Student: Which surface of the target does the binder cover?

Tutor: The target is an N-acetyltransferase from Chloroflexota. The binder, a nanobody, lies across an arginine-bearing loop, a short helix, several strands and a loop containing phenylalanine and proline. The structures, and every verdict on binding, come from a computer's assessment of the predicted interface, with nothing measured.

Student: Here are the sequences, numbered straight along each chain, without an antibody scheme.

Target: MLEIRPATFEEILNLRHEVLRAGRPLESAYYPGDESGAGAHWGAWSGGELAACVSLYTVEGPSTQLRGAATAPQWRNRGIGEALMRTAIAAWWADTSAPRDLWCNARVAAITLYERLGFIPEGERFEFPQVGPHQRMRWVAP

Starting binder: QVQLQESGGGLVQAGGSLRLSCAASGNIFSFFDMGWYRQAPGKEREFVAAIDYSGSTSYADSVKGRFTISRDNAKNTVYLQMNSLKPEDTAVYYCASDGGEYWGQGTQVTVSS

Here is the predicted structure of the unmutated complex.
Amino acid sequence: MLEIRPATFEEILNLRHEVLRAGRPLESAYYPGDESGAGAHWGAWSGGELAACVSLYTVEGPSTQLRGAATAPQWRNRGIGEALMRTAIAAWWADTSAPRDLWCNARVAAITLYERLGFIPEGERFEFPQVGPHQRMRWVAP
Amino acid sequence: QVQLQESGGGLVQAGGSLRLSCAASGNIFSFFDMGWYRQAPGKEREFVAAIDYSGSTSYADSVKGRFTISRDNAKNTVYLQMNSLKPEDTAVYYCASDGGEYWGQGTQVTVSS
């Protein structure tokens, strides 16, 4: 069965690296605050295997950035990444001490998923050749 | 947090040269892709040049052969050497990192005819 829970950075690092930073040094999968323990990481396990991960960070503004959303290729198109992110967003929203502003930089191919989660596009798309087109998106509370 | 600060913009005559710098704060610079974008008045922001963590470069067709991107990981700095400048290169130039996660505030480049 699917288990969704908070995770340590160490638990999610390899999946994040394999999906988002394939072929690059492992250190390229570190985000600001990870070494100091500042990120709030989440994972989805199926049969003891980590199928998906995502992280939330408090950043300047103050705001909350959702970052590092990754689903292992063998687990894609099963709603696992969406279920994981719904759980993480719900927990963040319930935490009254967290910044109330939530945003992400979404790959263009994933925009429909983020729209189902309640994000709307904000601003222009952008692209780096090595990472492809992205769209900033902002979460709108129900 | 990572901050990016551009410098080196200014006014230059057509055919001239200018070198932009982008200094990054923090320890992540050597592991991330870096790039330059530009935005002219009334136009959308457009890609100019990128350099990945390994030093591999990419350029927009409009700047190939005239602009050179480079990086100095010891100084956490990326550079854009702009030669043979044209009036259509006039824009605010933005430094960006890692798929647009971090952006500078921009530096103005104005090329007079």
């Amino acid at each position: 069965m699917l288990e969704i829970r908070p995770a340590t950075f160490e638990e999610i690092l390899n999946l994040r690296h394999e999906v988002l930073r394939a072929g690059r040094p492992l250190e390229s999968a570190y985000y600001p605050g990870d070494e100091s323990g500042a990120g709030a990481h989440w994972g989805a396990w199926s049969g003891g295997e980590l199928a998906a991960c995502v992280s939330l960070y408090t950043v300047e503004g103050p705001s909350t950035q959702l970052r590092g959303a990754a689903t292992a290729p063998q687990w894609r198109n099963r709603g696992i990444g969406e279920a994981l992110m719904r759980t993480a967003i719900a927990a963040w929203w319930a935490d009254t001490s967290a910044p109330r502003d939530l945003w992400c930089n979404a790959r263009v191919a994933a925009i429909t998923l983020y729209e189902r989660l309640g994000f709307i596009p904000e601003g222009e798309r952008f692209e780096f050749p090595q990472v492809g087109p992205h769209q900033r998106m902002r979460w709108v509370a129900p | 947090q990572v901050q990016l600060q551009e410098s080196g913009g200014g006014l230059v005559q057509a055919g001239g040269s200018l070198r932009l710098s982008c200094a990054a704060s923090g320890n992540i610079f050597s592991f991330f892709d870096m790039g330059w974008y530009r935005q002219a008045p009334g136009k959308e922001r457009e890609f100019v040049a990128a350099i990945d963590y390994s030093g591999s470069t990419s350029y927009a067709d409009s700047v190939k052969g005239r602009f050179t991107i480079s990086r100095d990981n010891a100084k956490n700095t990326v550079y854009l050497q702009m030669n043979s400048l044209k009036p259509e290169d006039t824009a605010v130039y933005y430094c960006a990192s890692d798929g647009g996660e971090y952006w500078g505030q921009g530096t103005q480049v104005t090329v007079s005819s």

Each trial is compared with the working design, the best so far. Binder S58 in CDR2 grazes target P129, and S97 in CDR3 grazes target F128. How do S58L and S97L alter recognition?

Tutor: Predicted recognition is about the same, so neither is kept. L58 packs against P129, while L97 finds no steady partner. Extra contact need not bring a gain.

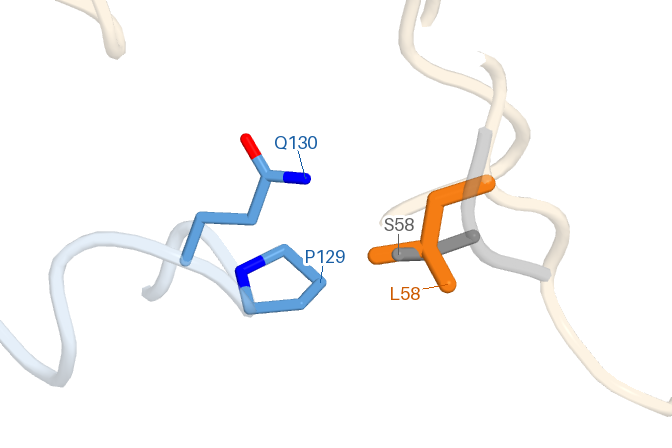
S58L beside target P129 and Q130, with the old side chain gray, the new one orange and target residues blue. In every panel, a dashed line is a polar contact in that particular model; only those that persist from model to model count as bonds in the text.

Student: Binder D33 in CDR1 forms a salt bridge with target R24. Claim: D33Q makes a better binder. Agree or disagree?

Tutor: Disagree; it is predicted to bind far worse, with no reliable placement on the target. Glutamine is longer and neutral, so it probably cannot replace that charge pairing.

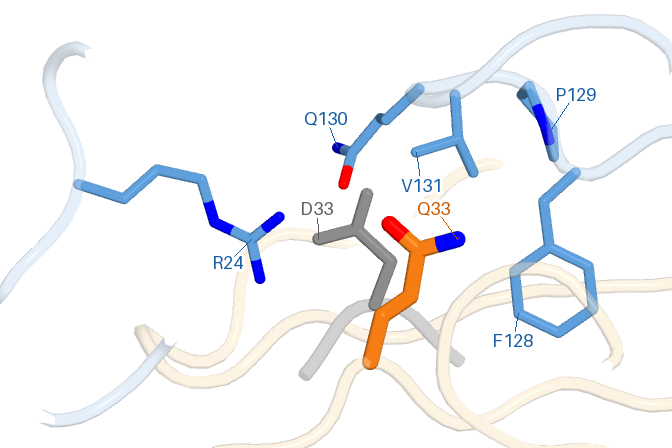
D33Q with target R24, F128 and Q130.

Student: Binder S56 in CDR2 has no steady contact. In CDR3, G99 brushes target F126, F128, V131 and H134, while E101 hydrogen-bonds to target Q65 and N105 and pairs with R67. Should S56K, G99F and E101D go into affinity maturation?

Tutor: Yes; they boost predicted binding, and all three enter the working design. F99 packs against target R21, R24, F128 and V131, plausibly filling space that glycine leaves empty. D101 keeps the hydrogen bonds and salt bridge, and K56 only skims target Q130. The binder's G100 backbone also gains a hydrogen bond to N105. No single change can take the credit.

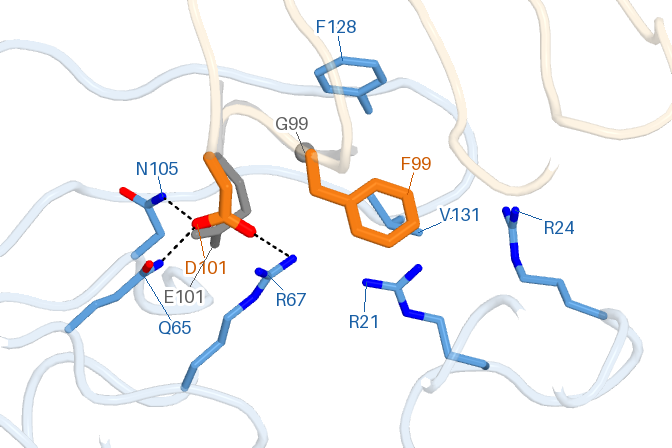
E101D and G99F among target R21, R24, Q65, R67, N105, F128 and V131.

Student: Binder F32 in CDR1 lightly touches target Y30 and P32, A50 in CDR2 grazes target P129, and F99 has the packing you just described. Would F32R, A50L and F99V hurt binding?

Tutor: Yes, they are predicted to hurt, and are dropped. R32 hydrogen-bonds to the target backbone at S28 and Y30, but sits near the positive target R21. L50 meets target Q130, and V99 reaches only V131 and H134. Binder D98 also loses its salt bridge to target R67. Repulsion and lost packing could both contribute.

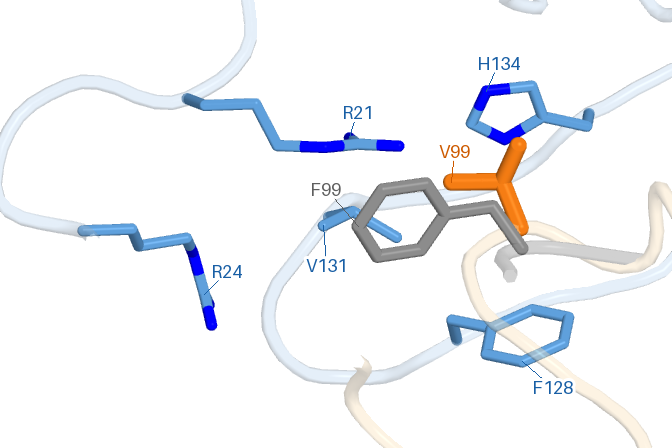
F99V with target R21, R24, F128, V131 and H134.

Student: In CDR2, binder A50 and D52 just brush target P129 and Q130, respectively. Y102 in CDR3 rests on target P32 and hydrogen-bonds to R67. Do A50P, D52N and Y102F make the binder stick better?

Tutor: No, predicted binding is far worse, and no trustworthy pose emerges. Proline may distort the binder's strand, and phenylalanine lacks the hydroxyl for R67, but the causes cannot be separated.

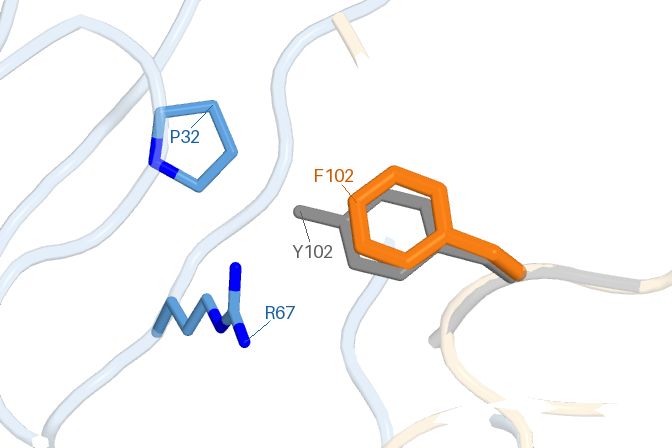
Y102F, laid onto the earlier design's pose, beside target P32 and R67.

Student: Binder Y53 in CDR2 lies against target R24 and P25 and hydrogen-bonds to the G23 backbone. How does Y53R alter recognition?

Tutor: Predicted recognition worsens sharply, leaving no convincing arrangement of the complex. The change likely sacrifices ring packing while bringing positive charge next to R24.

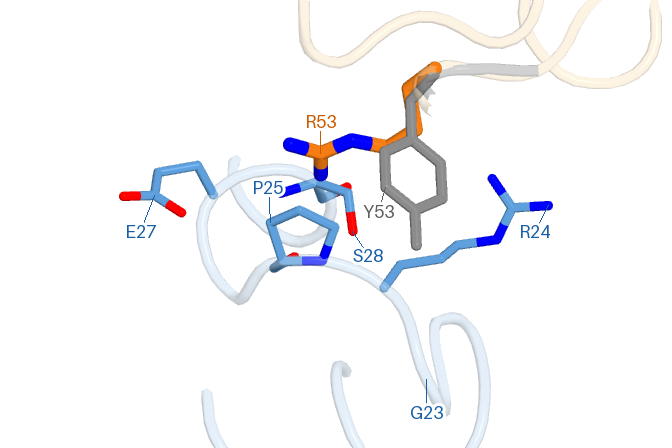
Y53R, laid onto the earlier design's pose, near target G23, R24 and P25.

Student: Binder F99 contacts target R21, R24, F128 and V131, and the G100 backbone bonds to target N105. Claim: F99L with G100K makes a better binder. Agree or disagree?

Tutor: Disagree; the prediction is about equal, so the working design stands. L99 turns to target Y31 and P32, K100 lies along N105, F126 and H134, and binder D98 gains a salt bridge to R24. The loop seems to trade one set of contacts for another.

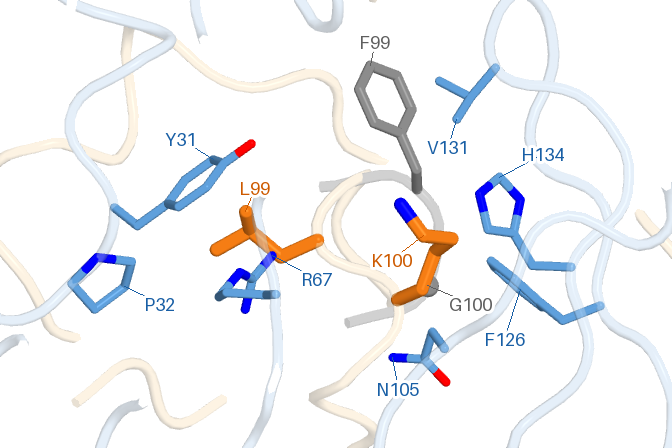
F99L and G100K, with the old binder laid onto the new pose, near target Y31, P32, N105, F126 and H134.

Student: Binder D33 pairs with target R24 and also touches F128, while K56 skims target Q130. Should D33E and K56A go into affinity maturation?

Tutor: No; they severely undermine predicted binding, and the binder has no dependable pose. Glutamate keeps the charge, so its extra length may be the trouble, though K56A could contribute.

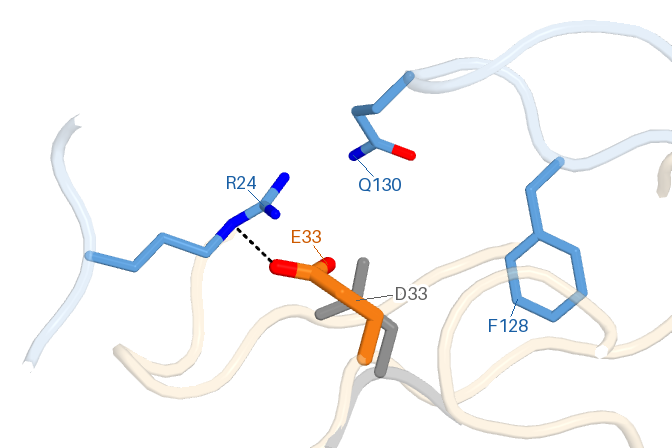
D33E with target R24, F128 and Q130.

Student: Binder I28 in CDR1 packs against target P32. Would I28L hurt binding?

Tutor: No, it should help, according to the prediction, and it joins the working design. L28 reaches target Y30 and Y31 as well as P32. Leucine branches farther from the backbone, which may suit this ring-rich patch. Binder Y53 loses its hydrogen bond to target G23, so that bond appears dispensable.

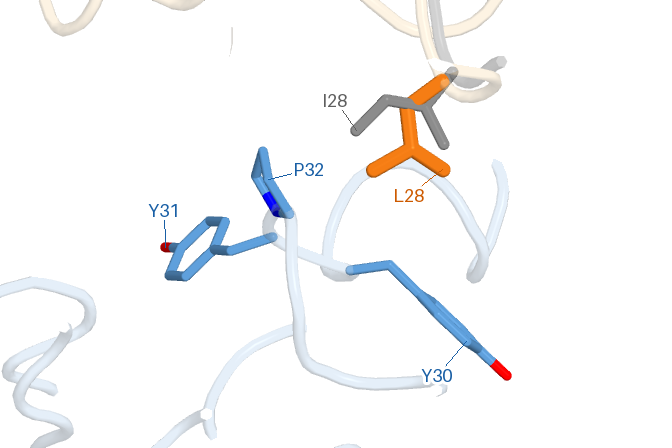
I28L against target Y30, Y31 and P32.

Student: Binder F31 in CDR1 covers target P25, E27 and S28. Does F31Q make the binder stick better?

Tutor: No, predicted binding stays roughly where it is, and F31 remains. Q31 keeps E27 and S28 but lets go of P25. This fairly polar patch apparently does not require a ring.

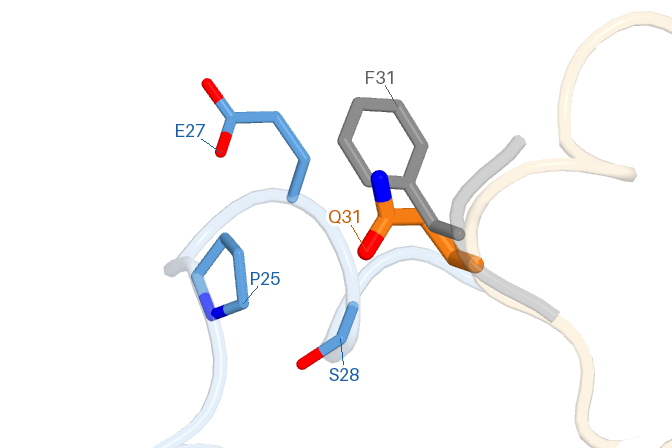
F31Q beside target P25, E27 and S28.

Student: Binder A50 now packs against target P129, and G100 still has its backbone bond to target N105. How do A50S and G100R alter recognition?

Tutor: Recognition worsens in the prediction, so both are discarded. S50 meets target F128, and R100 rests on F126 without the N105 bond. Binder L28 also loses target Y31 and P32. Bulk at 100 is an incomplete explanation, since lysine is tolerated there alongside F99L.

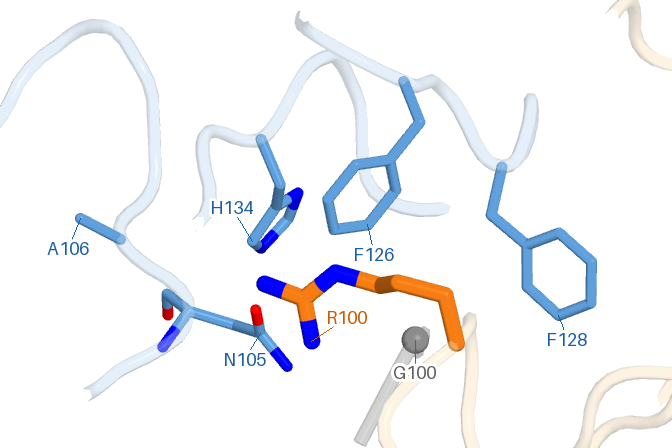
G100R near target N105, F126 and H134.

Student: Binder D101 hydrogen-bonds to target Q65 and N105 and forms a salt bridge with R67. Claim: D101S makes a better binder. Agree or disagree?

Tutor: Disagree; it is expected to bind worse. S101 makes only glancing contact with those residues and target W103. Serine is probably too short for the hydrogen bonds, and it has no charge to offer R67.

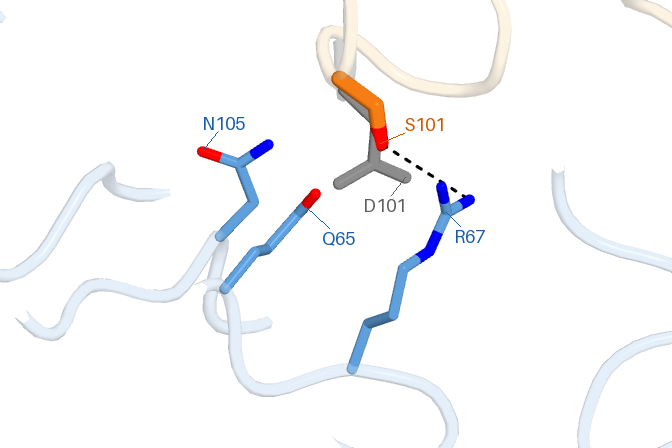
D101S with target Q65, R67 and N105.

Student: Binder S30 in CDR1 has no steady target contact, and S58 grazes target P129. Should S30P and S58T go into affinity maturation?

Tutor: Yes; computed binding improves, and the working design takes both. T58 packs against P129, while P30 has no lasting contact. Proline may stiffen CDR1, and threonine suits a strand. Leucine at 58 also reaches P129, in a trial with no gain, so that contact alone may not explain the result.

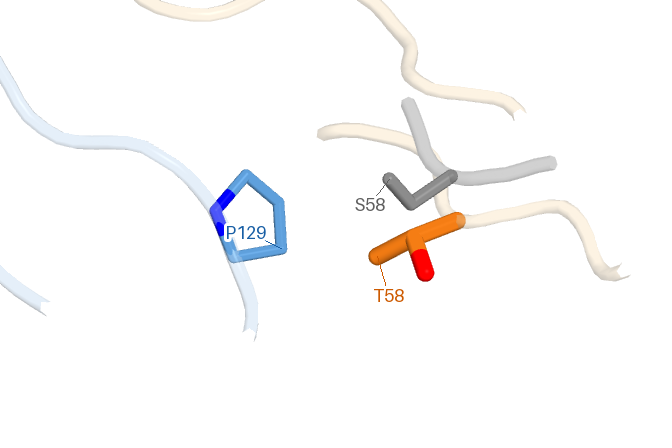
S58T beside target P129.

Student: Binder D33 still has its salt bridge to target R24. Would D33S hurt binding?

Tutor: Yes, it is predicted to hurt badly. S33 scarcely reaches target R24 and Q130, and binder F31 slips off target P25. Taken with the glutamine and glutamate variants, this suggests the position needs both negative charge and aspartate's length.

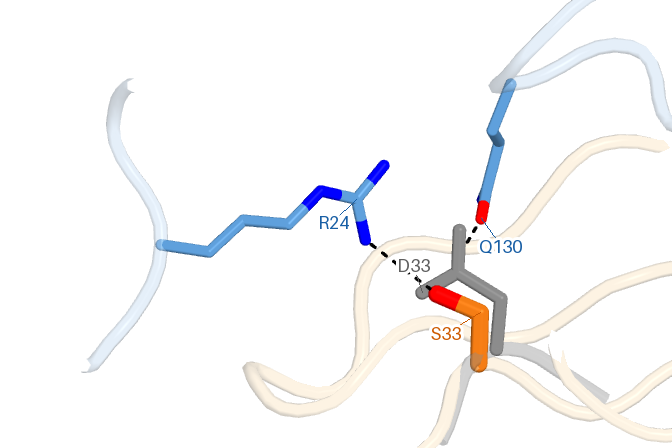
D33S with target R24 and Q130.

Student: Binder F31 covers target P25, E27 and S28, D52 has no steady partner, and F99 lies against target R21, R24 and V131. Do F31Y, D52T and F99Y make the binder stick better?

Tutor: No, modelled binding is about level, and none is adopted. Y31 keeps the same partners, and T52 brushes target Q130. Y99 adds a hydrogen bond to R21 but loses the R24 packing, perhaps an even exchange.

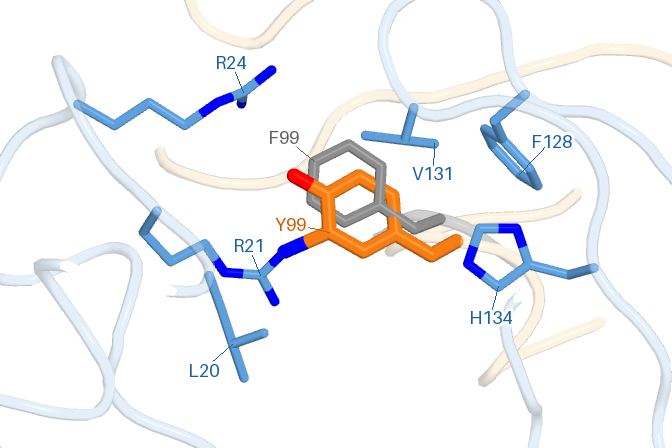
F99Y among target R21, R24 and V131.

Student: Binder D101 engages target Q65, N105 and R67, while Y102 rests on target P32 and bonds to R67. How do D101N and Y102W alter recognition?

Tutor: Predicted recognition worsens. N101 keeps the hydrogen bonds to Q65 and N105, and W102 stays on P32, but neither holds R67. Releasing that arginine is the likely cost, although each change's share is unknown.

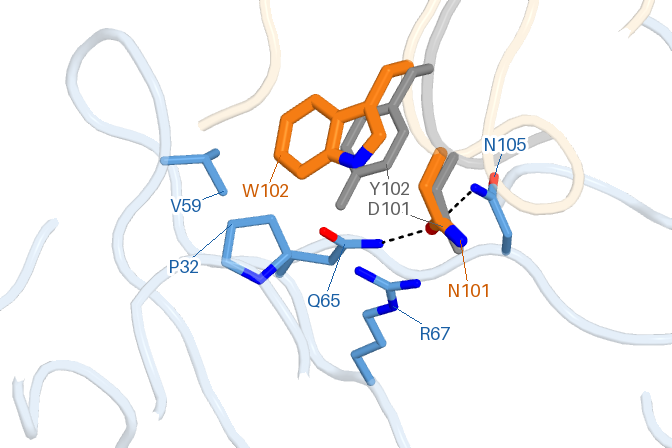
D101N and Y102W with target P32, Q65, R67 and N105.

Student: Take binder Y102 by itself, with those same contacts to target P32 and R67. Claim: Y102D makes a better binder. Agree or disagree?

Tutor: Disagree; the prediction is weaker binding. D102 finds no steady partner. Despite its charge, aspartate seems too short to reach R67, and it has no ring to lay on P32.

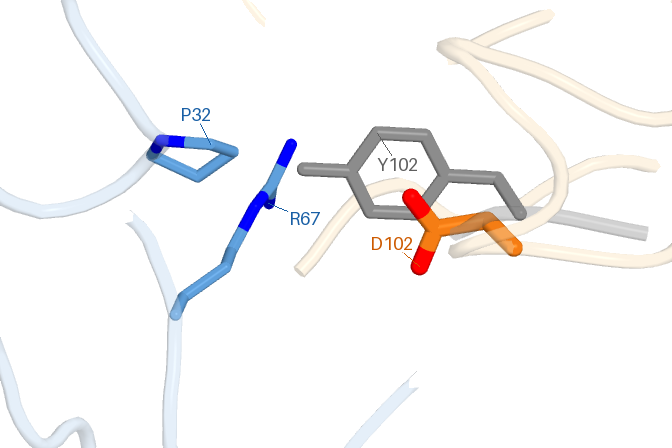
Y102D near target P32 and R67.

Student: Binder Y53 packs against target R24 and P25, D98 in CDR3 forms salt bridges with target R21 and R67, and Y102 touches target P32 and R67. Should Y53I, D98N and Y102F go into affinity maturation?

Tutor: No; predicted binding falls steeply, and the binder shifts position. I53 keeps only P25, N98 bonds to the target's S28 backbone, and F102 lies on target Y31 and P32. All three give up arginine contacts, which plausibly explains the loss without singling out one change.

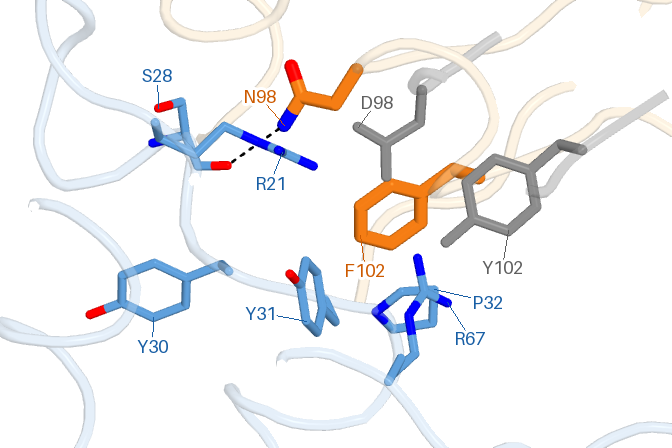
D98N and Y102F with target R21, S28, Y31, P32 and R67.

Student: Which design comes out best overall?

Tutor: The one carrying I28L, S30P, S56K, S58T, G99F and E101D. It is predicted to bind far better than the start, with moderate confidence in the interface.

Final binder: QVQLQESGGGLVQAGGSLRLSCAASGNLFPFFDMGWYRQAPGKEREFVAAIDYSGKTTYADSVKGRFTISRDNAKNTVYLQMNSLKPEDTAVYYCASDFGDYWGQGTQVTVSS

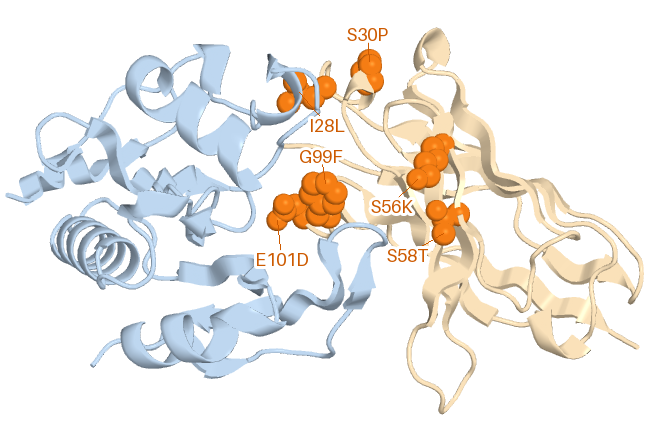
The whole final complex, with the target pale blue, the binder pale orange and side chains that differ from the start as orange spheres.

Student: So what does this target want from a binder?

Tutor: The predictions favor short acidic side chains facing its arginines: binder D33 against target R24, D101 against R67, Q65 and N105, and D98 between R21 and R67. Single changes support D33 and D101, whereas D98 is changed only alongside others.

They also favor packing around those charges: tyrosine at binder 53 on target R24 and P25, tyrosine at 102 on target P32 and R67, and leucine at 28 on target Y30, Y31 and P32. F99, P30 and T58 belong to favorable combinations, and binder positions 31 and 99 allow some variety. The binder's framework residues Y37, F47 and W103 cover the target from F126 to P129, though no trial changes them.

Avoid neutralizing the aspartates, lengthening D33, stripping the rings from 53 or 102, or placing positive charge beside target R21 and R24.